# Reading a minibinder's interface with RteC

The surface covered on RteC, a protein from *Prevotella*, is a mostly helical patch where leucines, a valine and a tyrosine lie among acidic and other polar side chains. Its partner is a 69-residue minibinder.

Target sequence: MIQKDYYLRMIEEFGRALANFMERRHDAARRDREMADLYRQYVGDYTLVRNLSVEETMVYAHDQWADDERIGRLGMLAELLYAEATYCAVPISTLLYDKAYQLYDYVETHGDTYSIDRHKKMEAIRRILKDKG

Starting binder: MNPLFEIARGLARRGQVRLAMLALRVLMREPGLFPEEVVREVWSILGRGPTEENLRRAMRIVERALRAQ

Predicted complex (target, then binder):
Amino acid sequence: MIQKDYYLRMIEEFGRALANFMERRHDAARRDREMADLYRQYVGDYTLVRNLSVEETMVYAHDQWADDERIGRLGMLAELLYAEATYCAVPISTLLYDKAYQLYDYVETHGDTYSIDRHKKMEAIRRILKDKG
Amino acid sequence: MNPLFEIARGLARRGQVRLAMLALRVLMREPGLFPEEVVREVWSILGRGPTEENLRRAMRIVERALRAQ
């Protein structure tokens, strides 16, 4: 119970930090540093975690996060991948969107919460990937 | 030295064998960075299981290949 309250607060803090990150108009170098900082704070090292396959990401998640926070952490990772994809060019953006979609789908299937926002992003990704396909 | 290899090294020093091996797997996928025989040898070692011995062997091979660059 104590861990659940801390965990929920962390999810709220993550949402605000990501929103603030997306609102700030930094040059690319500052943006990249801030994205790496968000990774380190919430999900792990940027260079490692961002570049894992979906299968490898599940291994990482099971090793690094307790059962009761794993779904939320994977959701935060999906949000980070989605956010980065919005300012990357093809083919990098395509890879990030695809990984984000698979993680969103996993969270939706294995989580207890329905999220209108997550569903909207999954729909947006489907349109982006089909229109560019 | 390669930044992802340094990450693997740090993870290995902390005893995080599985994570260090994941970092090596990401590194092995870098296009054109390693000869194919090096990649195959490292994959073979990593596939034997998440042990400190296997990690140490894989890291030695990768480090040697990076120094030869």

From the binder's first helix, Leu4 rests on target Thr47 and Ile7 on target Asp45. Its second helix brings Leu19, Leu22, Val26 and Arg29 against the target between Asn51 and Gln64. All structures and outcomes here are computed, and statements about binding describe predicted interface quality, untested by experiment.

## Leu22→Ile

Binder Leu22 lies against target Leu52, Glu56 and Tyr60. What happens when its branch moves closer to the backbone?

Computed binding holds about level, and the start remains the running best. Ile22 keeps target Glu56 and trades the other partners for Val59, apparently an even exchange.

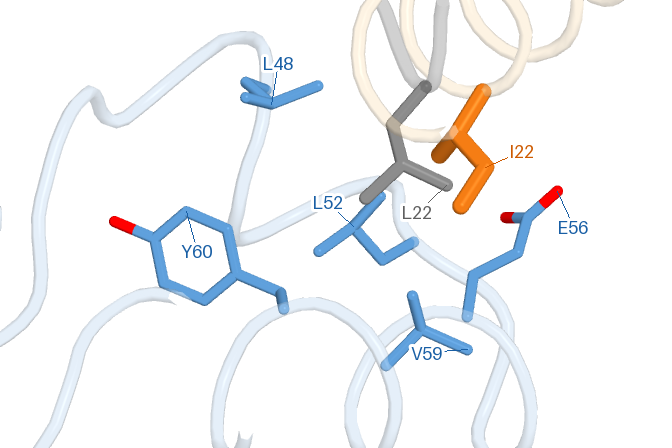
Leu22→Ile, with the old side chain gray, the new one orange, and target Leu48, Leu52, Glu56, Val59 and Tyr60 blue. Each close-up shows one of several predicted models, with close polar atoms joined by dashes; the text goes by what most predictions agree on, which may be fewer bonds.

## Arg29→Gly

Binder Arg29 hydrogen-bonds to the backbone of target Asn51 and forms a salt bridge with Glu56. What follows from removing its side chain?

Predicted affinity falls. The mutant has no reliable placement on the target, plausibly because glycine supplies neither polar link and also tends to loosen helices.

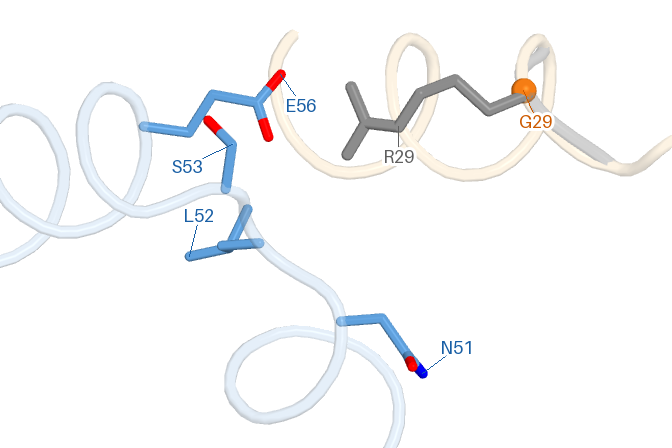
Arg29→Gly laid onto the earlier design's pose, with target Asn51, Leu52, Ser53 and Glu56.

## Leu11→Phe and Leu22→Val

Leu11, in binder helix 1, grazes target Leu48, while Leu22 meets target Leu52, Glu56 and Tyr60. What if the first grows and the second shrinks?

The modelled interaction gets weaker, and no dependable pose emerges. Valine may reach too little of the surface or phenylalanine may crowd it, but their effects cannot be separated.

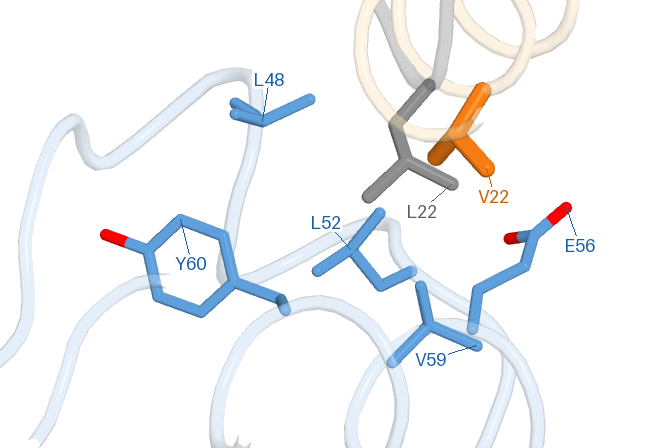
Leu22→Val beside target Leu48, Leu52, Glu56, Val59 and Tyr60.

## Ala23→Ile

Ala23, in binder helix 2, only brushes target Leu48. How does a larger hydrophobic residue fare there?

Computed binding goes down sharply. The bound arrangement becomes uncertain, perhaps because the gap is too tight for a bulky side chain branched next to the backbone.

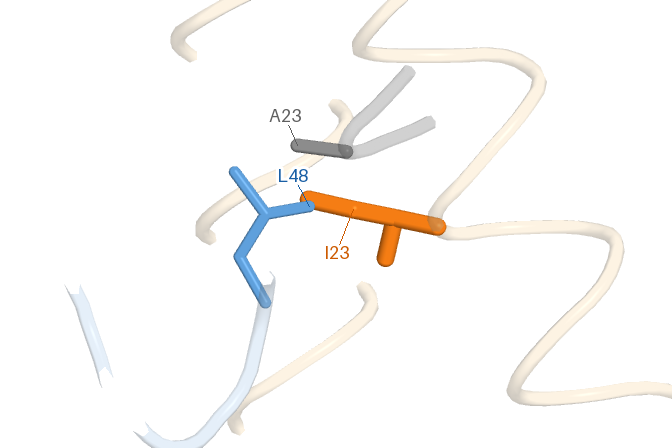
Ala23→Ile near target Leu48.

## Ala23→Pro

And if that same alanine, just reaching target Leu48, becomes proline?

Predicted affinity rises, making this mutant the running best. Pro23 nestles against target Leu48, as does binder Ile7, and binder Arg25 gains packing and a salt bridge with target Glu56. Proline often disrupts helices, but here its compact ring may fill the gap or subtly reposition the helix.

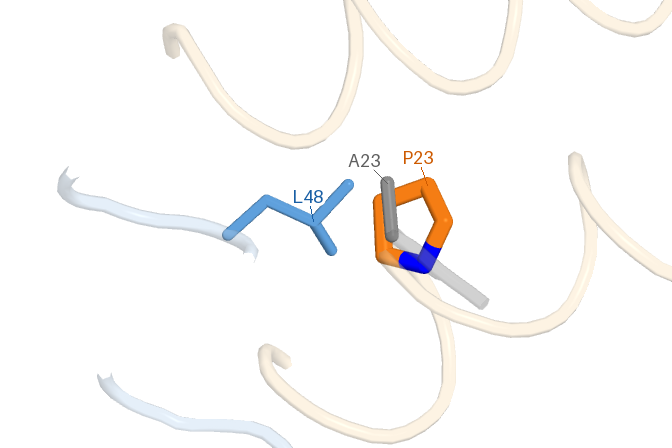
Ala23→Pro near target Leu48.

## Leu19→Tyr

With Pro23 in place, Leu19 of binder helix 2 contacts target Tyr60 and Asp63. What does an aromatic ring do here?

The modelled interaction gets much weaker, leaving no trustworthy pose. Tyrosines can stack, but this site probably lacks room for a long, rigid side chain.

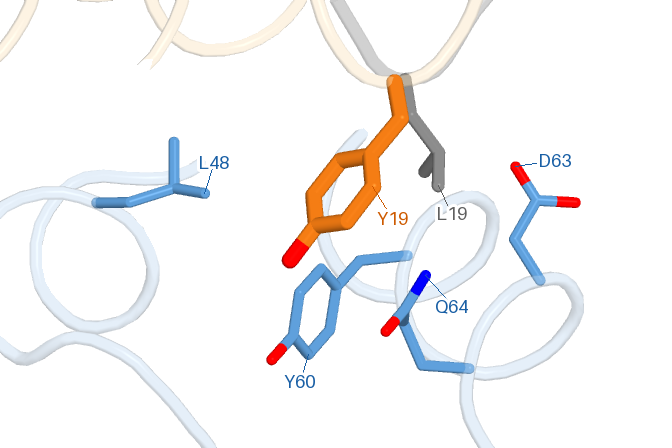
Leu19→Tyr with target Leu48, Tyr60, Asp63 and Gln64.

## Arg18→Phe

Next door, binder Arg18 leans on target Val59. How does phenylalanine compare against this nonpolar partner?

Predicted affinity falls steeply. No convincing complex remains to explain why, though arginine's flexibility and positive charge may suit this acidic neighborhood.

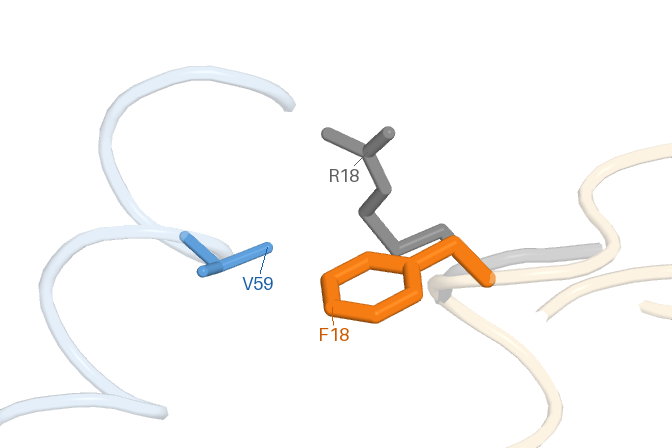
Arg18→Phe beside target Val59.

## Arg29→Gln

Binder Arg29 still links the target's Asn51 backbone and Glu56 side chain. What comes of substituting a neutral hydrogen-bond donor?

Down goes computed binding, by a wide margin, and the binder's position becomes unclear. Glutamine is shorter and uncharged, which suggests that polarity alone is insufficient.

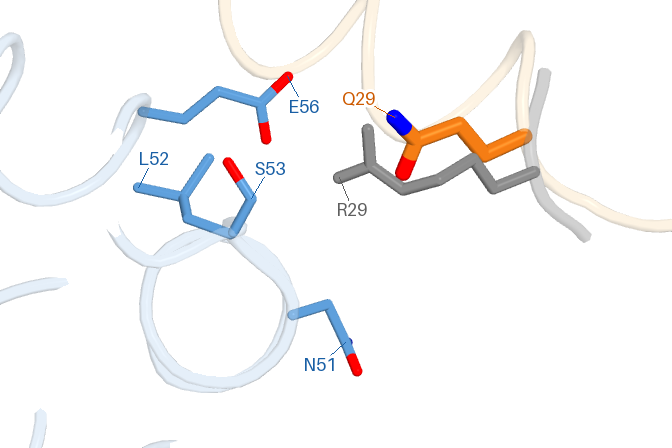
Arg29→Gln with target Asn51, Leu52, Ser53 and Glu56.

## Gln16→Arg and Gly47→Asp

Neither Gln16, in a binder loop, nor Gly47, in binder helix 3, steadily touches the target. What happens when both acquire a charge?

The modelled interaction gets much stronger, and both mutations join Pro23 in the running best. Arg16 forms a salt bridge with target Asp63 and hydrogen-bonds to its backbone, while binder Arg25 loses its bridge to Glu56. Binder Asp47 makes no lasting target contact, so Arg16 is the likelier contributor, although neither is tested alone.

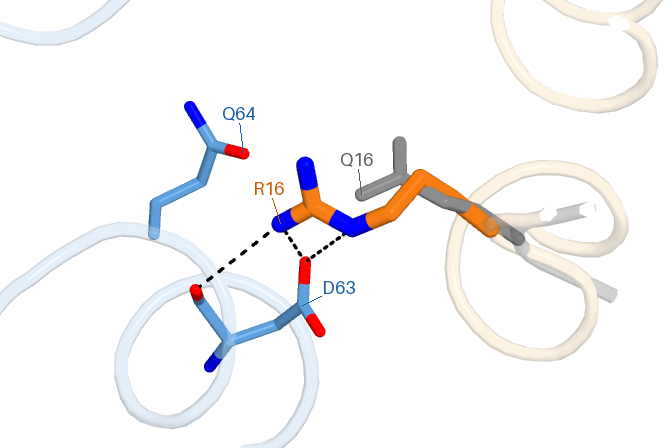
Gln16→Arg near target Asp63 and Gln64.

## Leu22→Ala and Trp43→Arg

Binder Leu22 spans target Leu52, Glu56 and Tyr60, whereas Trp43 in binder helix 3 has no regular target partner. What if one is trimmed and the other charged?

Computed binding goes down a long way. Ala22 retains only Glu56 and Arg43 finds no steady contact, though binder Val26 picks up target Leu52. Lost packing at position 22 is a likely cause, but the tryptophan replacement may contribute.

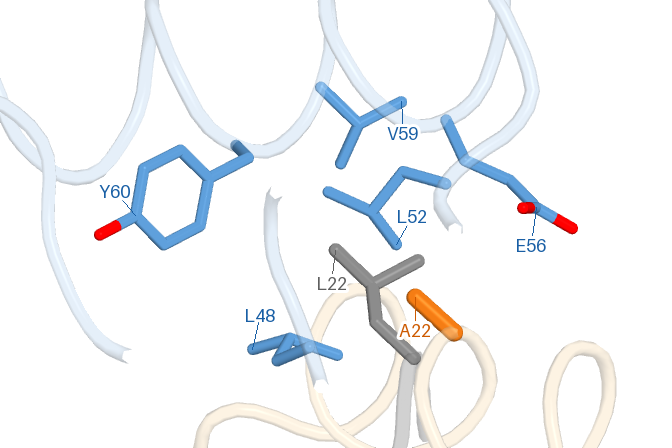
Leu22→Ala with target Leu48, Leu52, Glu56, Val59 and Tyr60.

## Leu19→Phe and Leu22→Ile

These binder leucines share target Tyr60, with Leu19 also meeting Asp63 and Leu22 meeting Leu52 and Glu56. How does a differently shaped hydrophobic pair perform?

There is a large fall in predicted affinity, with no settled pose. Because Ile22 is tolerated in the starting design and Tyr19 fares badly, suspicion rests on the ring at position 19, without proof.

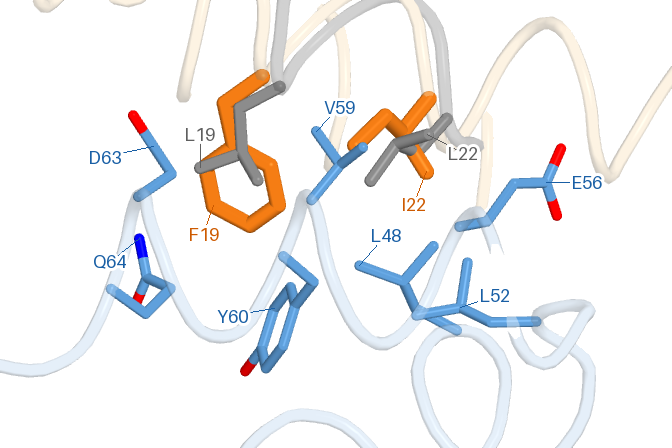
Leu19→Phe and Leu22→Ile among target Leu48, Leu52, Euro56, Val59, Tyr60, Asp63 and Gln64.

## Arg29→Tyr

What about tyrosine, long and tipped with a hydroxyl, where binder Arg29 engages target Asn51 and Glu56?

The modelled interaction becomes far weaker. Tyr29 lies against Glu56 and hydrogen-bonds to it, but the salt bridge and Asn51 bond vanish, and binder Ile7 loses target Leu48. As with glycine and glutamine, the missing ingredient seems to be reach combined with charge.

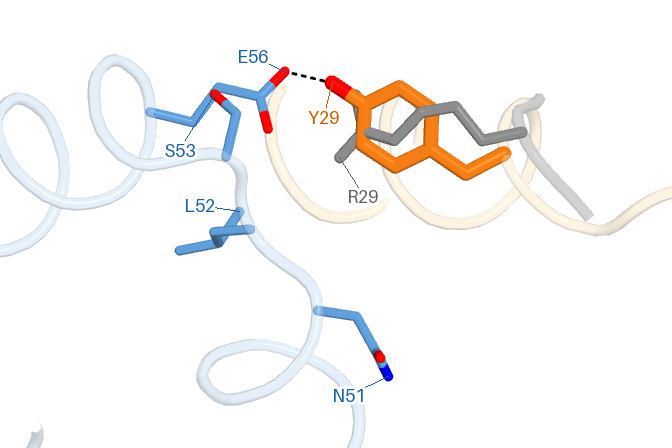
Arg29→Tyr beside target Asn51, Leu52, Ser53 and Glu56.

## Leu22→Gln

Binder Leu22 touches the target's acidic Glu56 as well as Leu52 and Tyr60. How does a polar residue of similar size do?

Predicted affinity falls markedly. Gln22 keeps Leu52 and hydrogen-bonds to the Glu56 backbone, but both it and binder Leu19 lose Tyr60, and binder Arg25 leaves Glu56. The new bond apparently cannot repay the lost packing.

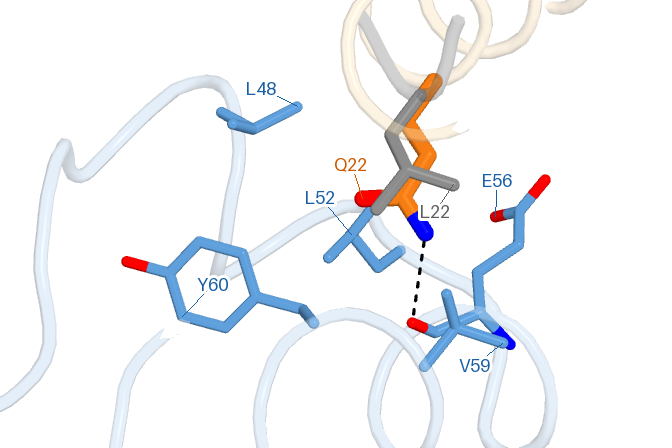
Leu22→Gln with target Leu48, Leu52, Glu56, Val59 and Tyr60.

## Arg16→Gln and Ile61→Val

Binder Arg16 holds target Asp63 by side chain and backbone, while Ile61, in binder helix 4, has no consistent target contact. What results from restoring glutamine and shortening the isoleucine?

Computed binding goes down. Neither new residue steadily meets the target, so the loop's links to Asp63 are gone. This again points to Arg16, although Val61 could affect the binder's own packing.

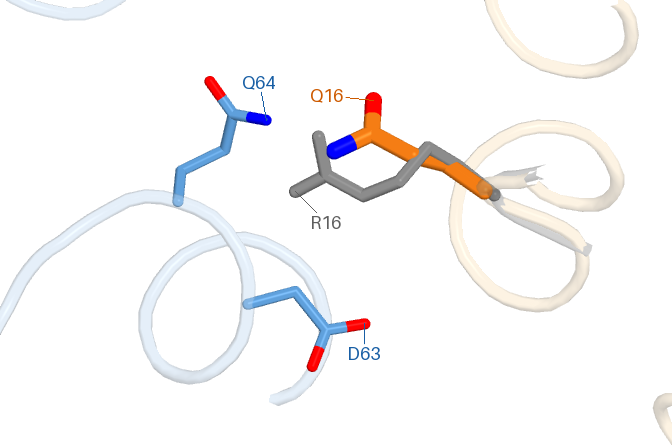
Arg16→Gln near target Asp63 and Gln64.

## Leu11→Tyr

In the running best, Leu11 of binder helix 1 makes no sustained contact with the target. What does tyrosine change?

Predicted affinity rises, and Tyr11 is carried forward. It lightly touches target Leu48, Tyr60 and Gln64, while binder Arg16 loses its salt bridge to Asp63 but keeps the backbone bond. The ring may help cover the interface's edge, though such faint contacts do not fully explain the gain.

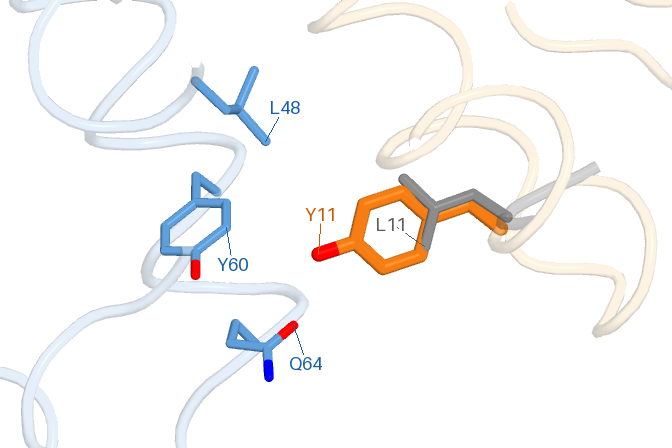
Leu11→Tyr with target Leu48, Tyr60 and Gln64.

## Trp43→Gln

Trp43, in binder helix 3, still lacks a steady target partner. What happens when it alone becomes glutamine?

The modelled interaction is essentially unchanged, and the running best keeps tryptophan. Gln43 makes no stable target contact either, suggesting that the interface does not need this ring.

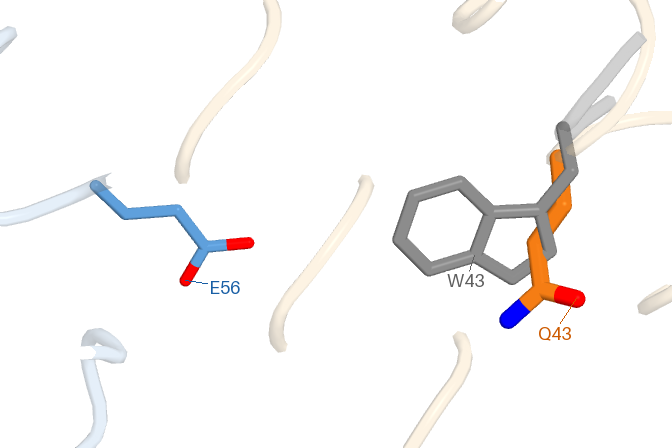
Trp43→Gln with target Glu56.

## The resulting design

The overall best carries Leu11→Tyr, Gln16→Arg, Ala23→Pro and Gly47→Asp. Its interface is confidently modelled, and its predicted affinity is far above that of the start.

Final binder: MNPLFEIARGYARRGRVRLAMLPLRVLMREPGLFPEEVVREVWSILDRGPTEENLRRAMRIVERALRAQ

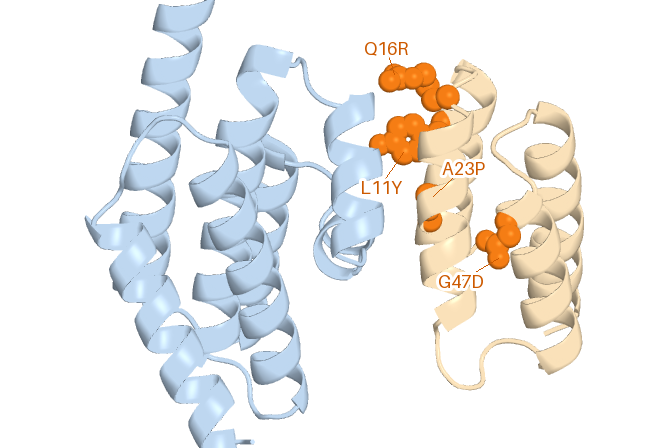
The whole final complex, with the target pale blue, the binder pale orange, and side chains that differ from the start as orange spheres.

So what does RteC want from a binder? The predictions favor a closely fitted nonpolar center on binder helix 2: Leu19 against target Tyr60 and Asp63, Leu22 across Leu52, Glu56, Val59 and Tyr60, and compact Pro23 on Leu48. Binder Leu4 and Ile7 add packing around target Leu48, Arg25 and Val26 rest on target Glu56 and Asn51 respectively, and tyrosine is preferred to leucine at binder position 11.

Around that center, the predictions favor arginines on the binder: Arg29 for the target's Asn51 backbone and Glu56, Arg18 beside Asp63, and probably Arg16 for the Asp63 backbone. They argue against neutral replacements at binder position 29, phenylalanine at 18, isoleucine at 23, glutamine at 22 and tyrosine at 19. Small residues at 22 and phenylalanine at 19 also look best avoided, though that evidence comes only from paired mutations.